The surface this binder covers lies on succinate dehydrogenase assembly factor 2 from Rhodocyclales. It takes in the first helix, the arginine-rich loop that follows, and an acidic stretch farther along the chain. The binder is a nanobody of 116 residues, and both chains are numbered sequentially, with no antibody numbering scheme.

The target sequence: MSALLESVKWRSRRGLLELDLVFTRFYAARQESLKQADLEELQDLLVCDDHELWAMLNGSKQCDNPHWKRMVAMIRETCISPDSANECQQKG

The starting nanobody: QVQLQESGGGLVQAGGSLRLSCAASGNHDSISIRGWYRQAPGKEREFVAGITSTGTFYADSVKGRFTISRDNAKNTVYLQMNSLKPEDTAVYYCAASMYGGTPFYWGQGTQVTVSS

Predicted complex (target, then binder):
């Protein structure tokens, strides 16, 4: 497992229950398919503060940052699938 | 503000052990996660190990040889480095992030040199 993948998983532990559950679900579904470019974009997104990040992930705020848009969309797609609805706060 | 101070670096023979310490001062009660990075000459800084309230994380290159731990009473995290190899030679940096996700803090670094 790459050092970058481990570091983004570590940095995803925010201490906010909703975010921690979202990221746990995300890595369980996607970590084997994430490429270097995905991990770099995720690293950039994780500098975002918890309240803004949660607002974008739950859909209450549209992501306007072009550097984060793709990764935000990928995380939301993973969390709002029928198989994951119970574990995410997003109701679309 | 949080200040992070590393200690415990030095010169050690291959196969030997070192324990690094990182003490936090200032507003350290707000620290959420803590970890270690390293940077070898001519290379980019890379993640080594991290600790959260619920788990630990390790780069594959150190898994089984390094152990991250913490002492909350001393506001200190440790990196126990066993079975050291010349490839582990680097400046080791302590890192921390606050609750709320920002800002991210770095220590000044401590040199670890592993001789063959």

Every structure here is a prediction, and every effect on binding is a computed judgement of that structure, never a measurement. Each trial changes the parent sequence, the best design so far, and only an improvement is carried forward.

## Trial 1: Positions 33 and 101

Do I33N in CDR1 and G101R in CDR3 weaken or strengthen binding? They are predicted to strengthen it. Ile33 lies against the target's Trp10 and Arg11, whereas Asn33 rests on Trp10 and hydrogen bonds to its backbone. Gly101 only grazes the target, Arg101 finds no lasting partner, and the binder's Gly100 loses its backbone bond to target Asp50. The new hydrogen bond may help, but neither replacement is tested alone. Both enter the parent sequence.

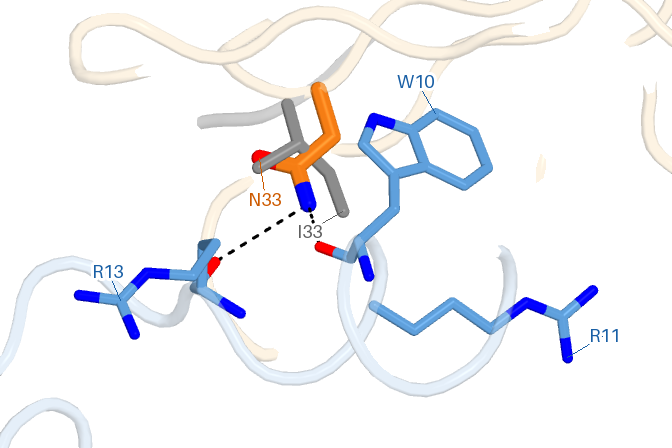
I33N beside target Trp10, Arg11 and Arg13, with the old side chain gray, the new one orange and target residues blue. Only one of the repeated predictions is pictured each time, with dashes for its possible hydrogen bonds; the text follows the consensus of the predictions, so the two can differ.

## Trial 2: Positions 35 and 100

Will G35L in CDR1 and G100E in CDR3 let the binder engage more strongly? No, the prediction is much weaker engagement. The two glycines lightly touch the target's Trp10 and Arg14, respectively, and the variant has no reliable docked arrangement. Crowding at either site is plausible, but we cannot separate the two.

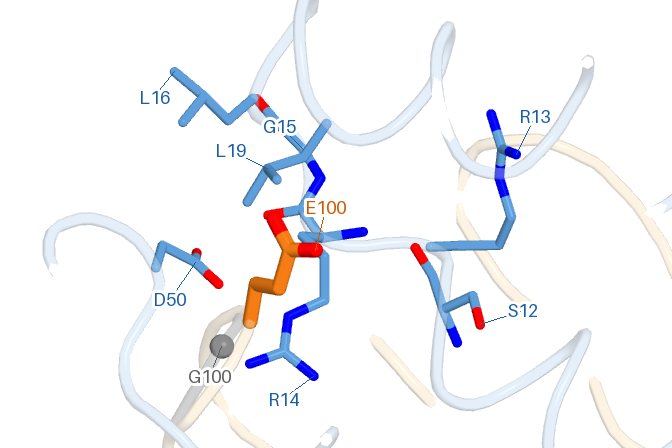
G100E laid onto the earlier pose, near target Arg13, Arg14, Gly15 and Asp50.

## Trial 3: Positions 33 and 59

What do N33D and the CDR2 replacement A59N do to complex formation? It is predicted to be strongly disfavoured. In the parent sequence, Asn33 bonds to the backbone of target Trp10 and Ala59 sits against target Ala3, but the variant cannot be placed with confidence. Aspartate lacks asparagine's hydrogen-donating amide, and Asn59 makes a small nonpolar contact site polar. Either could be responsible.

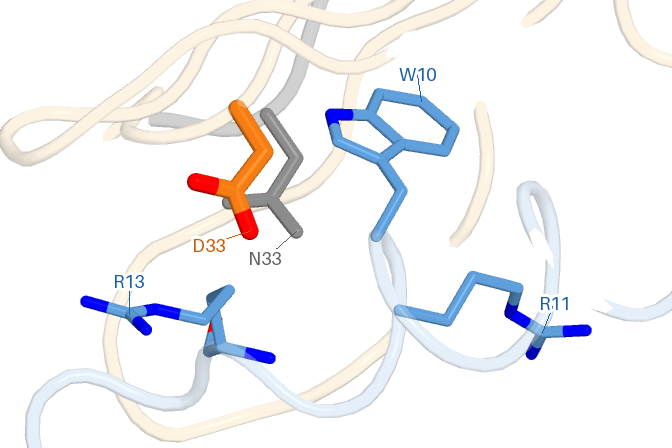
N33D near target Trp10, Arg11 and Arg13.

## Trial 4: Position 58

Would you expect Y58L in CDR2 to help the binder engage? No, predicted engagement seems unaffected. Tyrosine and leucine both just brush the target's Glu6, so the ring appears to add little. Elsewhere, the binder's Asp60 switches from target Ser2 to Met1, and its Thr102 leaves target Val47. The parent sequence keeps Tyr58.

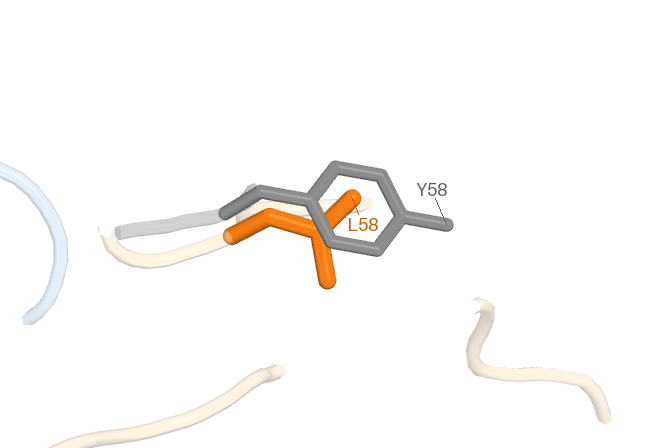
Y58L, with no target residue close enough to be drawn.

## Trial 5: Positions 57 and 99

Is it true that F57L in CDR2 and Y99R in CDR3 would impair recognition? True, and severely, by prediction. Phe57 lies against the target's Lys9, Trp10 and Arg13, while leucine reaches only the first two. Tyr99 rests on target Arg14 and Gly15, and arginine holds neither. The binder's Tyr37 gains a hydrogen bond to target Ser7, evidently too little to compensate.

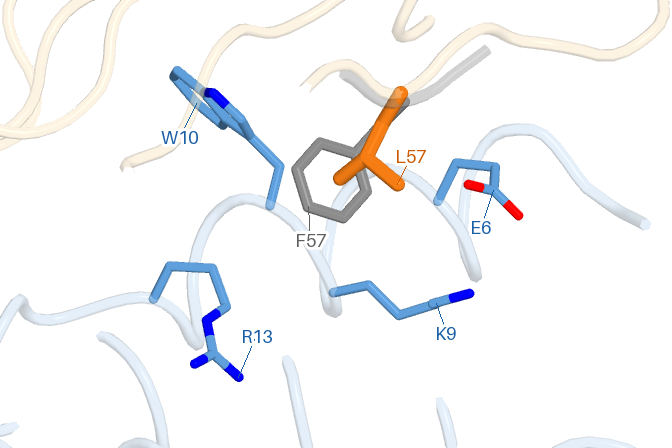
F57L, from the paired variant, beside target Glu6, Lys9, Trp10 and Arg13.

## Trial 6: Position 57

Does F57L alone weaken or strengthen binding? It greatly weakens predicted binding. Again the contact with target Arg13 disappears and the binder's Tyr37 bonds to target Ser7. This replacement is therefore enough for a large loss. A flat aromatic face suits arginine's planar, charged group, and branched leucine is probably a poor substitute.

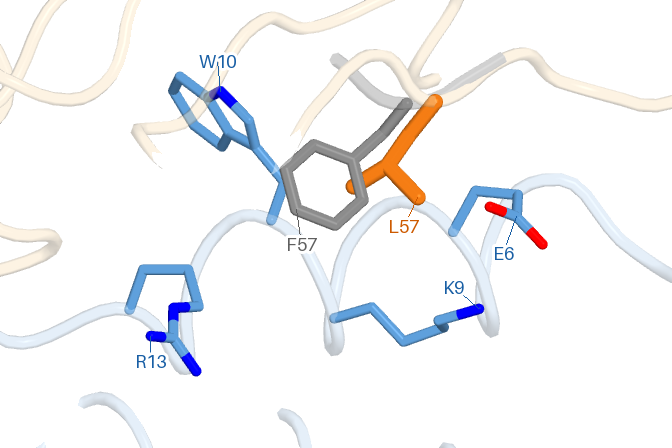
F57L alone, beside target Glu6, Lys9, Trp10 and Arg13.

## Trial 7: Position 99

Will Y99D let the binder engage more strongly? No, far less strongly in the model. Tyrosine's contact with the target's Arg14 and Gly15 gives way to a negative charge close to target Asp50. Lost packing and repulsion probably both count, even though the binder's Arg101 now touches target Asp49.

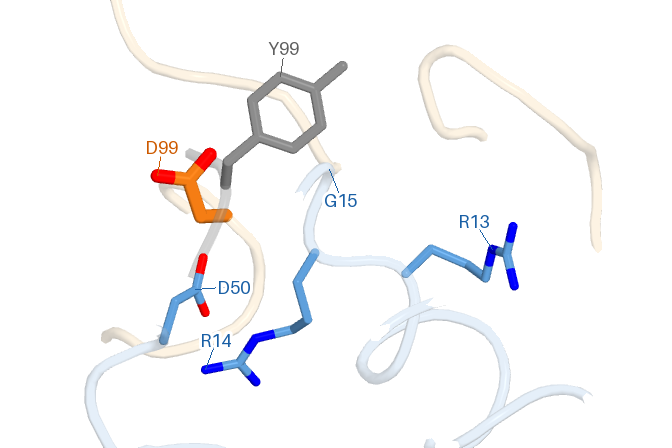
Y99D near target Arg13, Arg14, Gly15 and Asp50.

## Trial 8: Position 100

How does G100A affect complex formation? It is predicted to be heavily disfavoured. Gly100 skims the target's Arg14, alanine makes no stable contact, and the binder's Asp60 loses its bond to target Ser2. Such small changes hardly explain the result. Perhaps CDR3 needs a backbone shape that glycine adopts most easily.

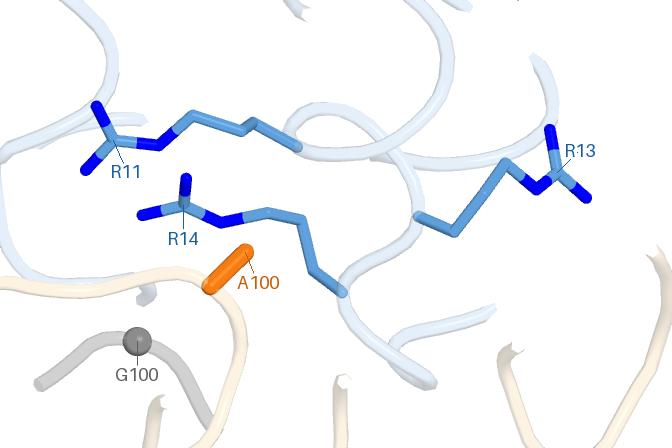
G100A near target Arg11, Arg13 and Arg14, with the old binder laid onto the new pose.

## Trial 9: Positions 57 and 100

Would you expect F57W with G100A to help engagement? No, the pair is predicted to hinder it badly. No trustworthy complex emerges, so we cannot say whether tryptophan preserves Phe57's contacts with target Lys9, Trp10 and Arg13. Since G100A is already costly alone, this tells us little about the larger ring.

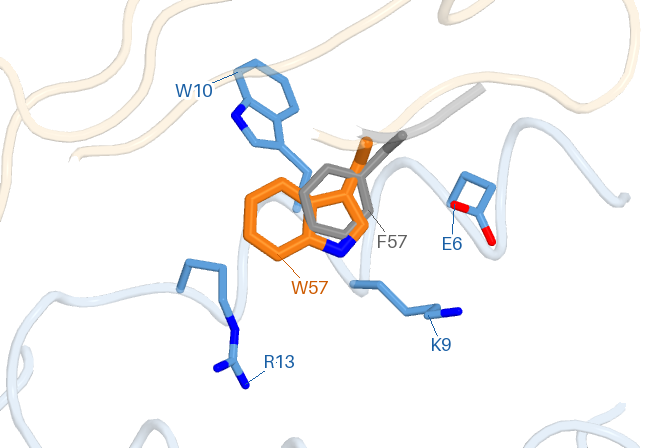
F57W near target Glu6, Lys9, Trp10 and Arg13.

## Trial 10: Position 59

Suppose we claim that A59L impairs recognition: is that true? Yes, the model has recognition impaired. Leucine touches the target's Ala3 just as alanine does, while the neighbouring binder residue Asp60 trades its bond to target Ser2 for one to the Met1 backbone. The extra bulk finds no new partner and may disturb the fit at the start of the helix.

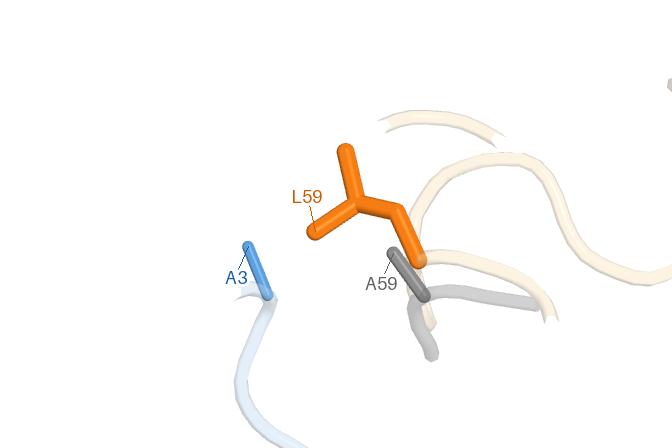
A59L beside target Ala3.

## Trial 11: Position 100

Does G100P weaken or strengthen binding? Predicted binding weakens, though less than with alanine. A glancing contact with target Arg14 becomes an equally faint one with target Asp49. Proline restricts the backbone, which fits the idea that this loop benefits from glycine's freedom. The contacts do not explain why alanine costs more.

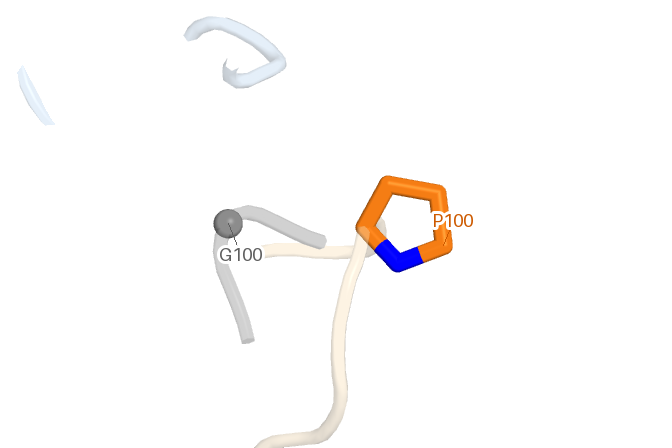
G100P, with the old binder laid onto the new pose and no target residue close enough to be drawn.

## Trial 12: Positions 33 and 57

Will N33E and F57M let the binder engage more strongly? No, it is expected to engage far less strongly. Both original residues touch the target's Trp10, and without them the model settles on no dependable pose. Glutamate is longer than asparagine and lacks its amide, while methionine offers target Arg13 no ring. Their shares of the loss are unknown.

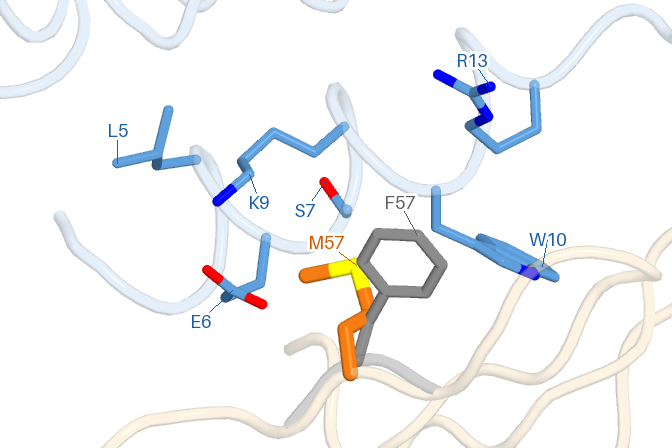
F57M laid onto the earlier pose, near target Glu6, Lys9, Trp10 and Arg13.

## Trial 13: Position 102

What does T102G in CDR3 do to complex formation? It is predicted to be favoured. Threonine leans on the target's Val47, whereas glycine uses its backbone to hydrogen bond with target Arg11 and Asp49. The binder's Gly100 regains its backbone bond to target Asp50, and its Arg101 now lies against Asp49 and forms a salt bridge with it. Removing a branched side chain seems to let the whole loop settle onto the acidic stretch. Gly102 joins the parent sequence.

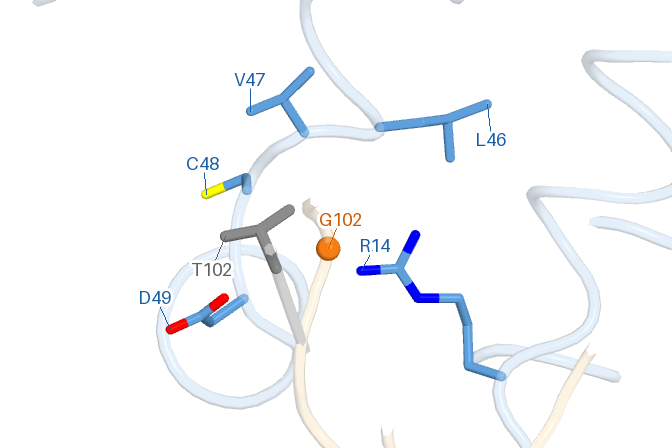
T102G near target Arg14, Val47 and Asp49, with the old binder laid onto the new pose.

## Trial 14: Position 55

Would you expect G55E in CDR2 to help engagement? No, it is predicted to hinder it. Gly55 has no regular partner, and glutamate gains a salt bridge to the target's Arg13, but the binder's Arg101 no longer lies snugly against target Asp49. Salt bridges near solvent often earn little, and this one may not repay the loss of a flexible glycine.

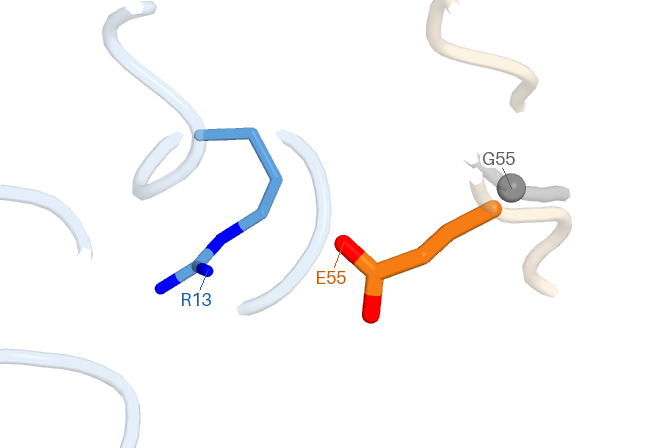
G55E beside target Arg13.

## Trial 15: Positions 100 and 104

Is it true that G100R and F104D, both in CDR3, would impair recognition? True, the computed loss is large. Arg100 bonds to the target's His51 in place of glycine's backbone bond to Asp50. Phe104 covers target Trp10 and Arg11, and aspartate keeps neither contact. The binder's Arg101 and Gly102 also lose their bonds to target Asp49. Much of the loop's hold is undone, though we cannot assign that to one replacement.

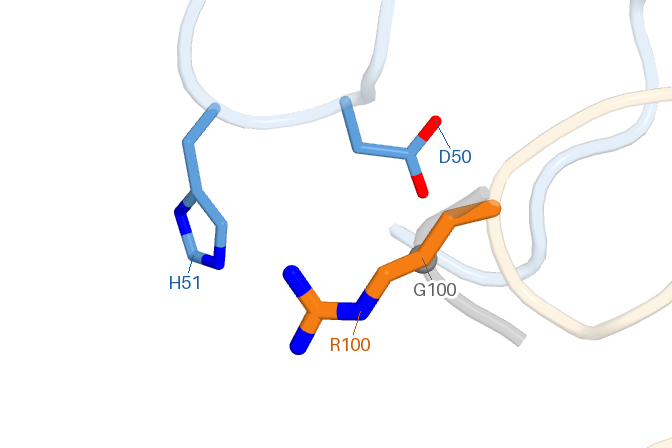
G100R beside target Asp50 and His51.

## Trial 16: Position 104

Does F104L weaken or strengthen binding? It strengthens binding in the model. Leucine keeps phenylalanine's contacts with the target's Trp10 and Arg11, while the binder's Asn33 loses its bond to the Trp10 backbone. These contacts do not account for the gain, although a smaller nonpolar side chain may fit more comfortably. Leu104 enters the parent sequence.

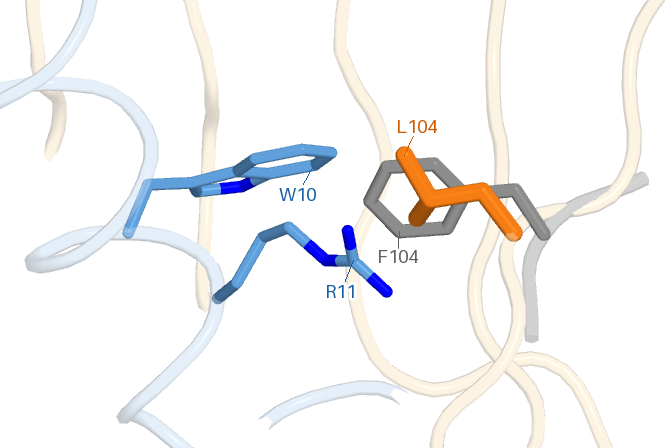
F104L beside target Trp10 and Arg11.

## Trial 17: Position 58

Will Y58K let the binder engage more strongly? No, about as strongly, by prediction. Lysine could in principle pair with the target's Glu6, but it only grazes that residue, as tyrosine does. With leucine also neutral, this position looks peripheral. Tyr58 stays.

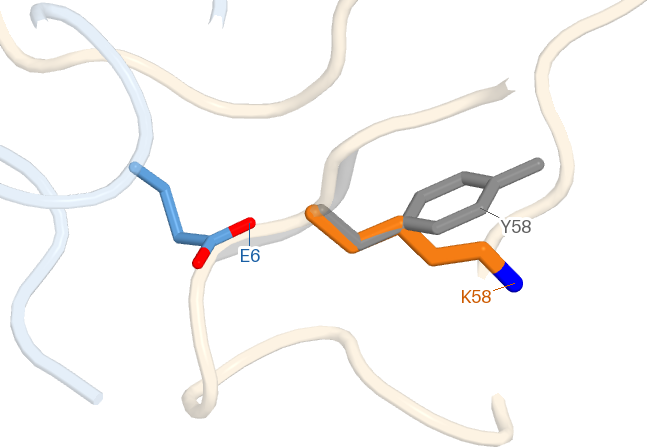
Y58K near target Glu6.

## Trial 18: Position 50

How does G50L in CDR2 affect complex formation? It is predicted to be sharply disfavoured. The binder's Gly50 sits at the edge of contact with target Trp10, and the leucine variant has no credible pose. Glycine probably leaves room for the tryptophan ring, and leucine would fill that room.

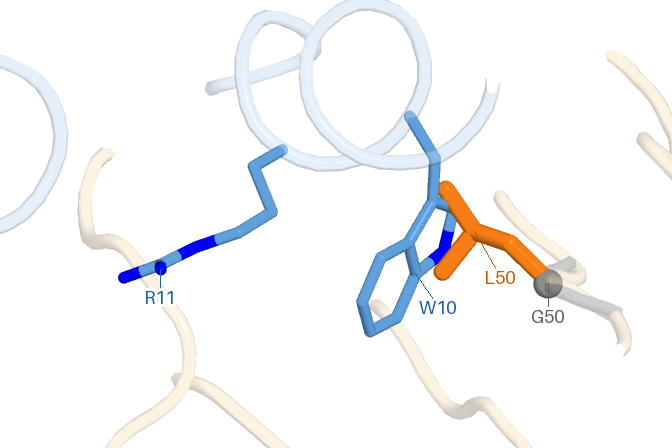
G50L laid onto the earlier pose, near target Trp10 and Arg11.

## Trial 19: Position 35

Would you expect G35A to help engagement? No, computed engagement stays about level. Alanine makes fuller contact with the target's Trp10 than glycine does, but the binder's Tyr37 loses its own contact with that residue. One appears to offset the other, and the parent sequence keeps Gly35.

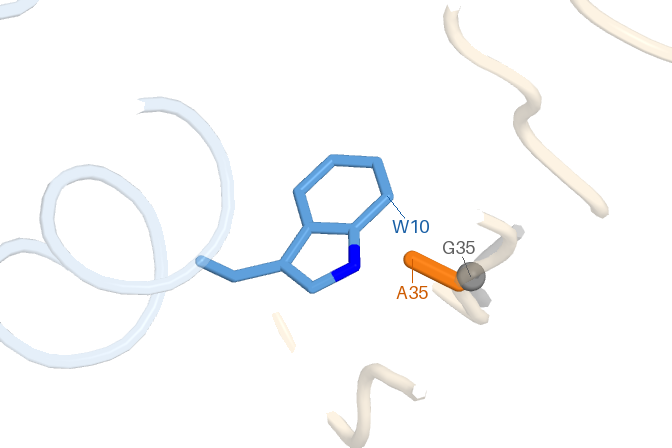
G35A beside target Trp10.

## What the target wants

The best design comes from trial 16 and carries I33N, G101R, T102G and F104L. Its modelled interface is confident, and its predicted binding is far better than that of the starting nanobody.

The final sequence: QVQLQESGGGLVQAGGSLRLSCAASGNHDSISNRGWYRQAPGKEREFVAGITSTGTFYADSVKGRFTISRDNAKNTVYLQMNSLKPEDTAVYYCAASMYGRGPLYWGQGTQVTVSS

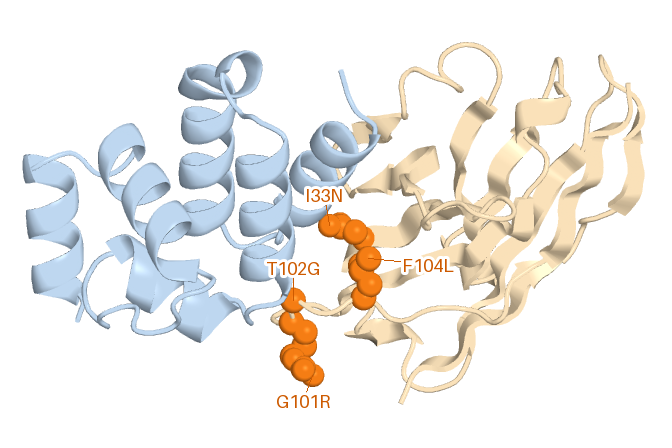
The final complex, with the target pale blue, the binder pale orange and side chains that differ from the start as orange spheres.

The predictions favour a binder built around the target's Trp10. The binder's Asn33, Tyr37, Phe47, Phe57 and Leu104 surround it, and the backbones of its Arg34 and Ile51 hydrogen bond to it. Position 57 does better with phenylalanine, which also reaches target Arg13, than with leucine, while position 104 prefers leucine to phenylalanine. Asn33 ends up bonded to the backbone of target Arg13, though its benefit is never isolated.

At the target's Asp49 and Asp50, the predictions favour a flexible CDR3, with Gly100 and Gly102 offering backbone hydrogen bonds and Arg101 a positive charge. They also favour keeping Tyr99 and a small Ala59. Position 58 accepts quite different side chains, and position 35 tolerates alanine.

The changes to avoid, by the same predictions, are bulk at binder positions 50 and 59, a negative charge at 55 or 99, and replacement of Gly100.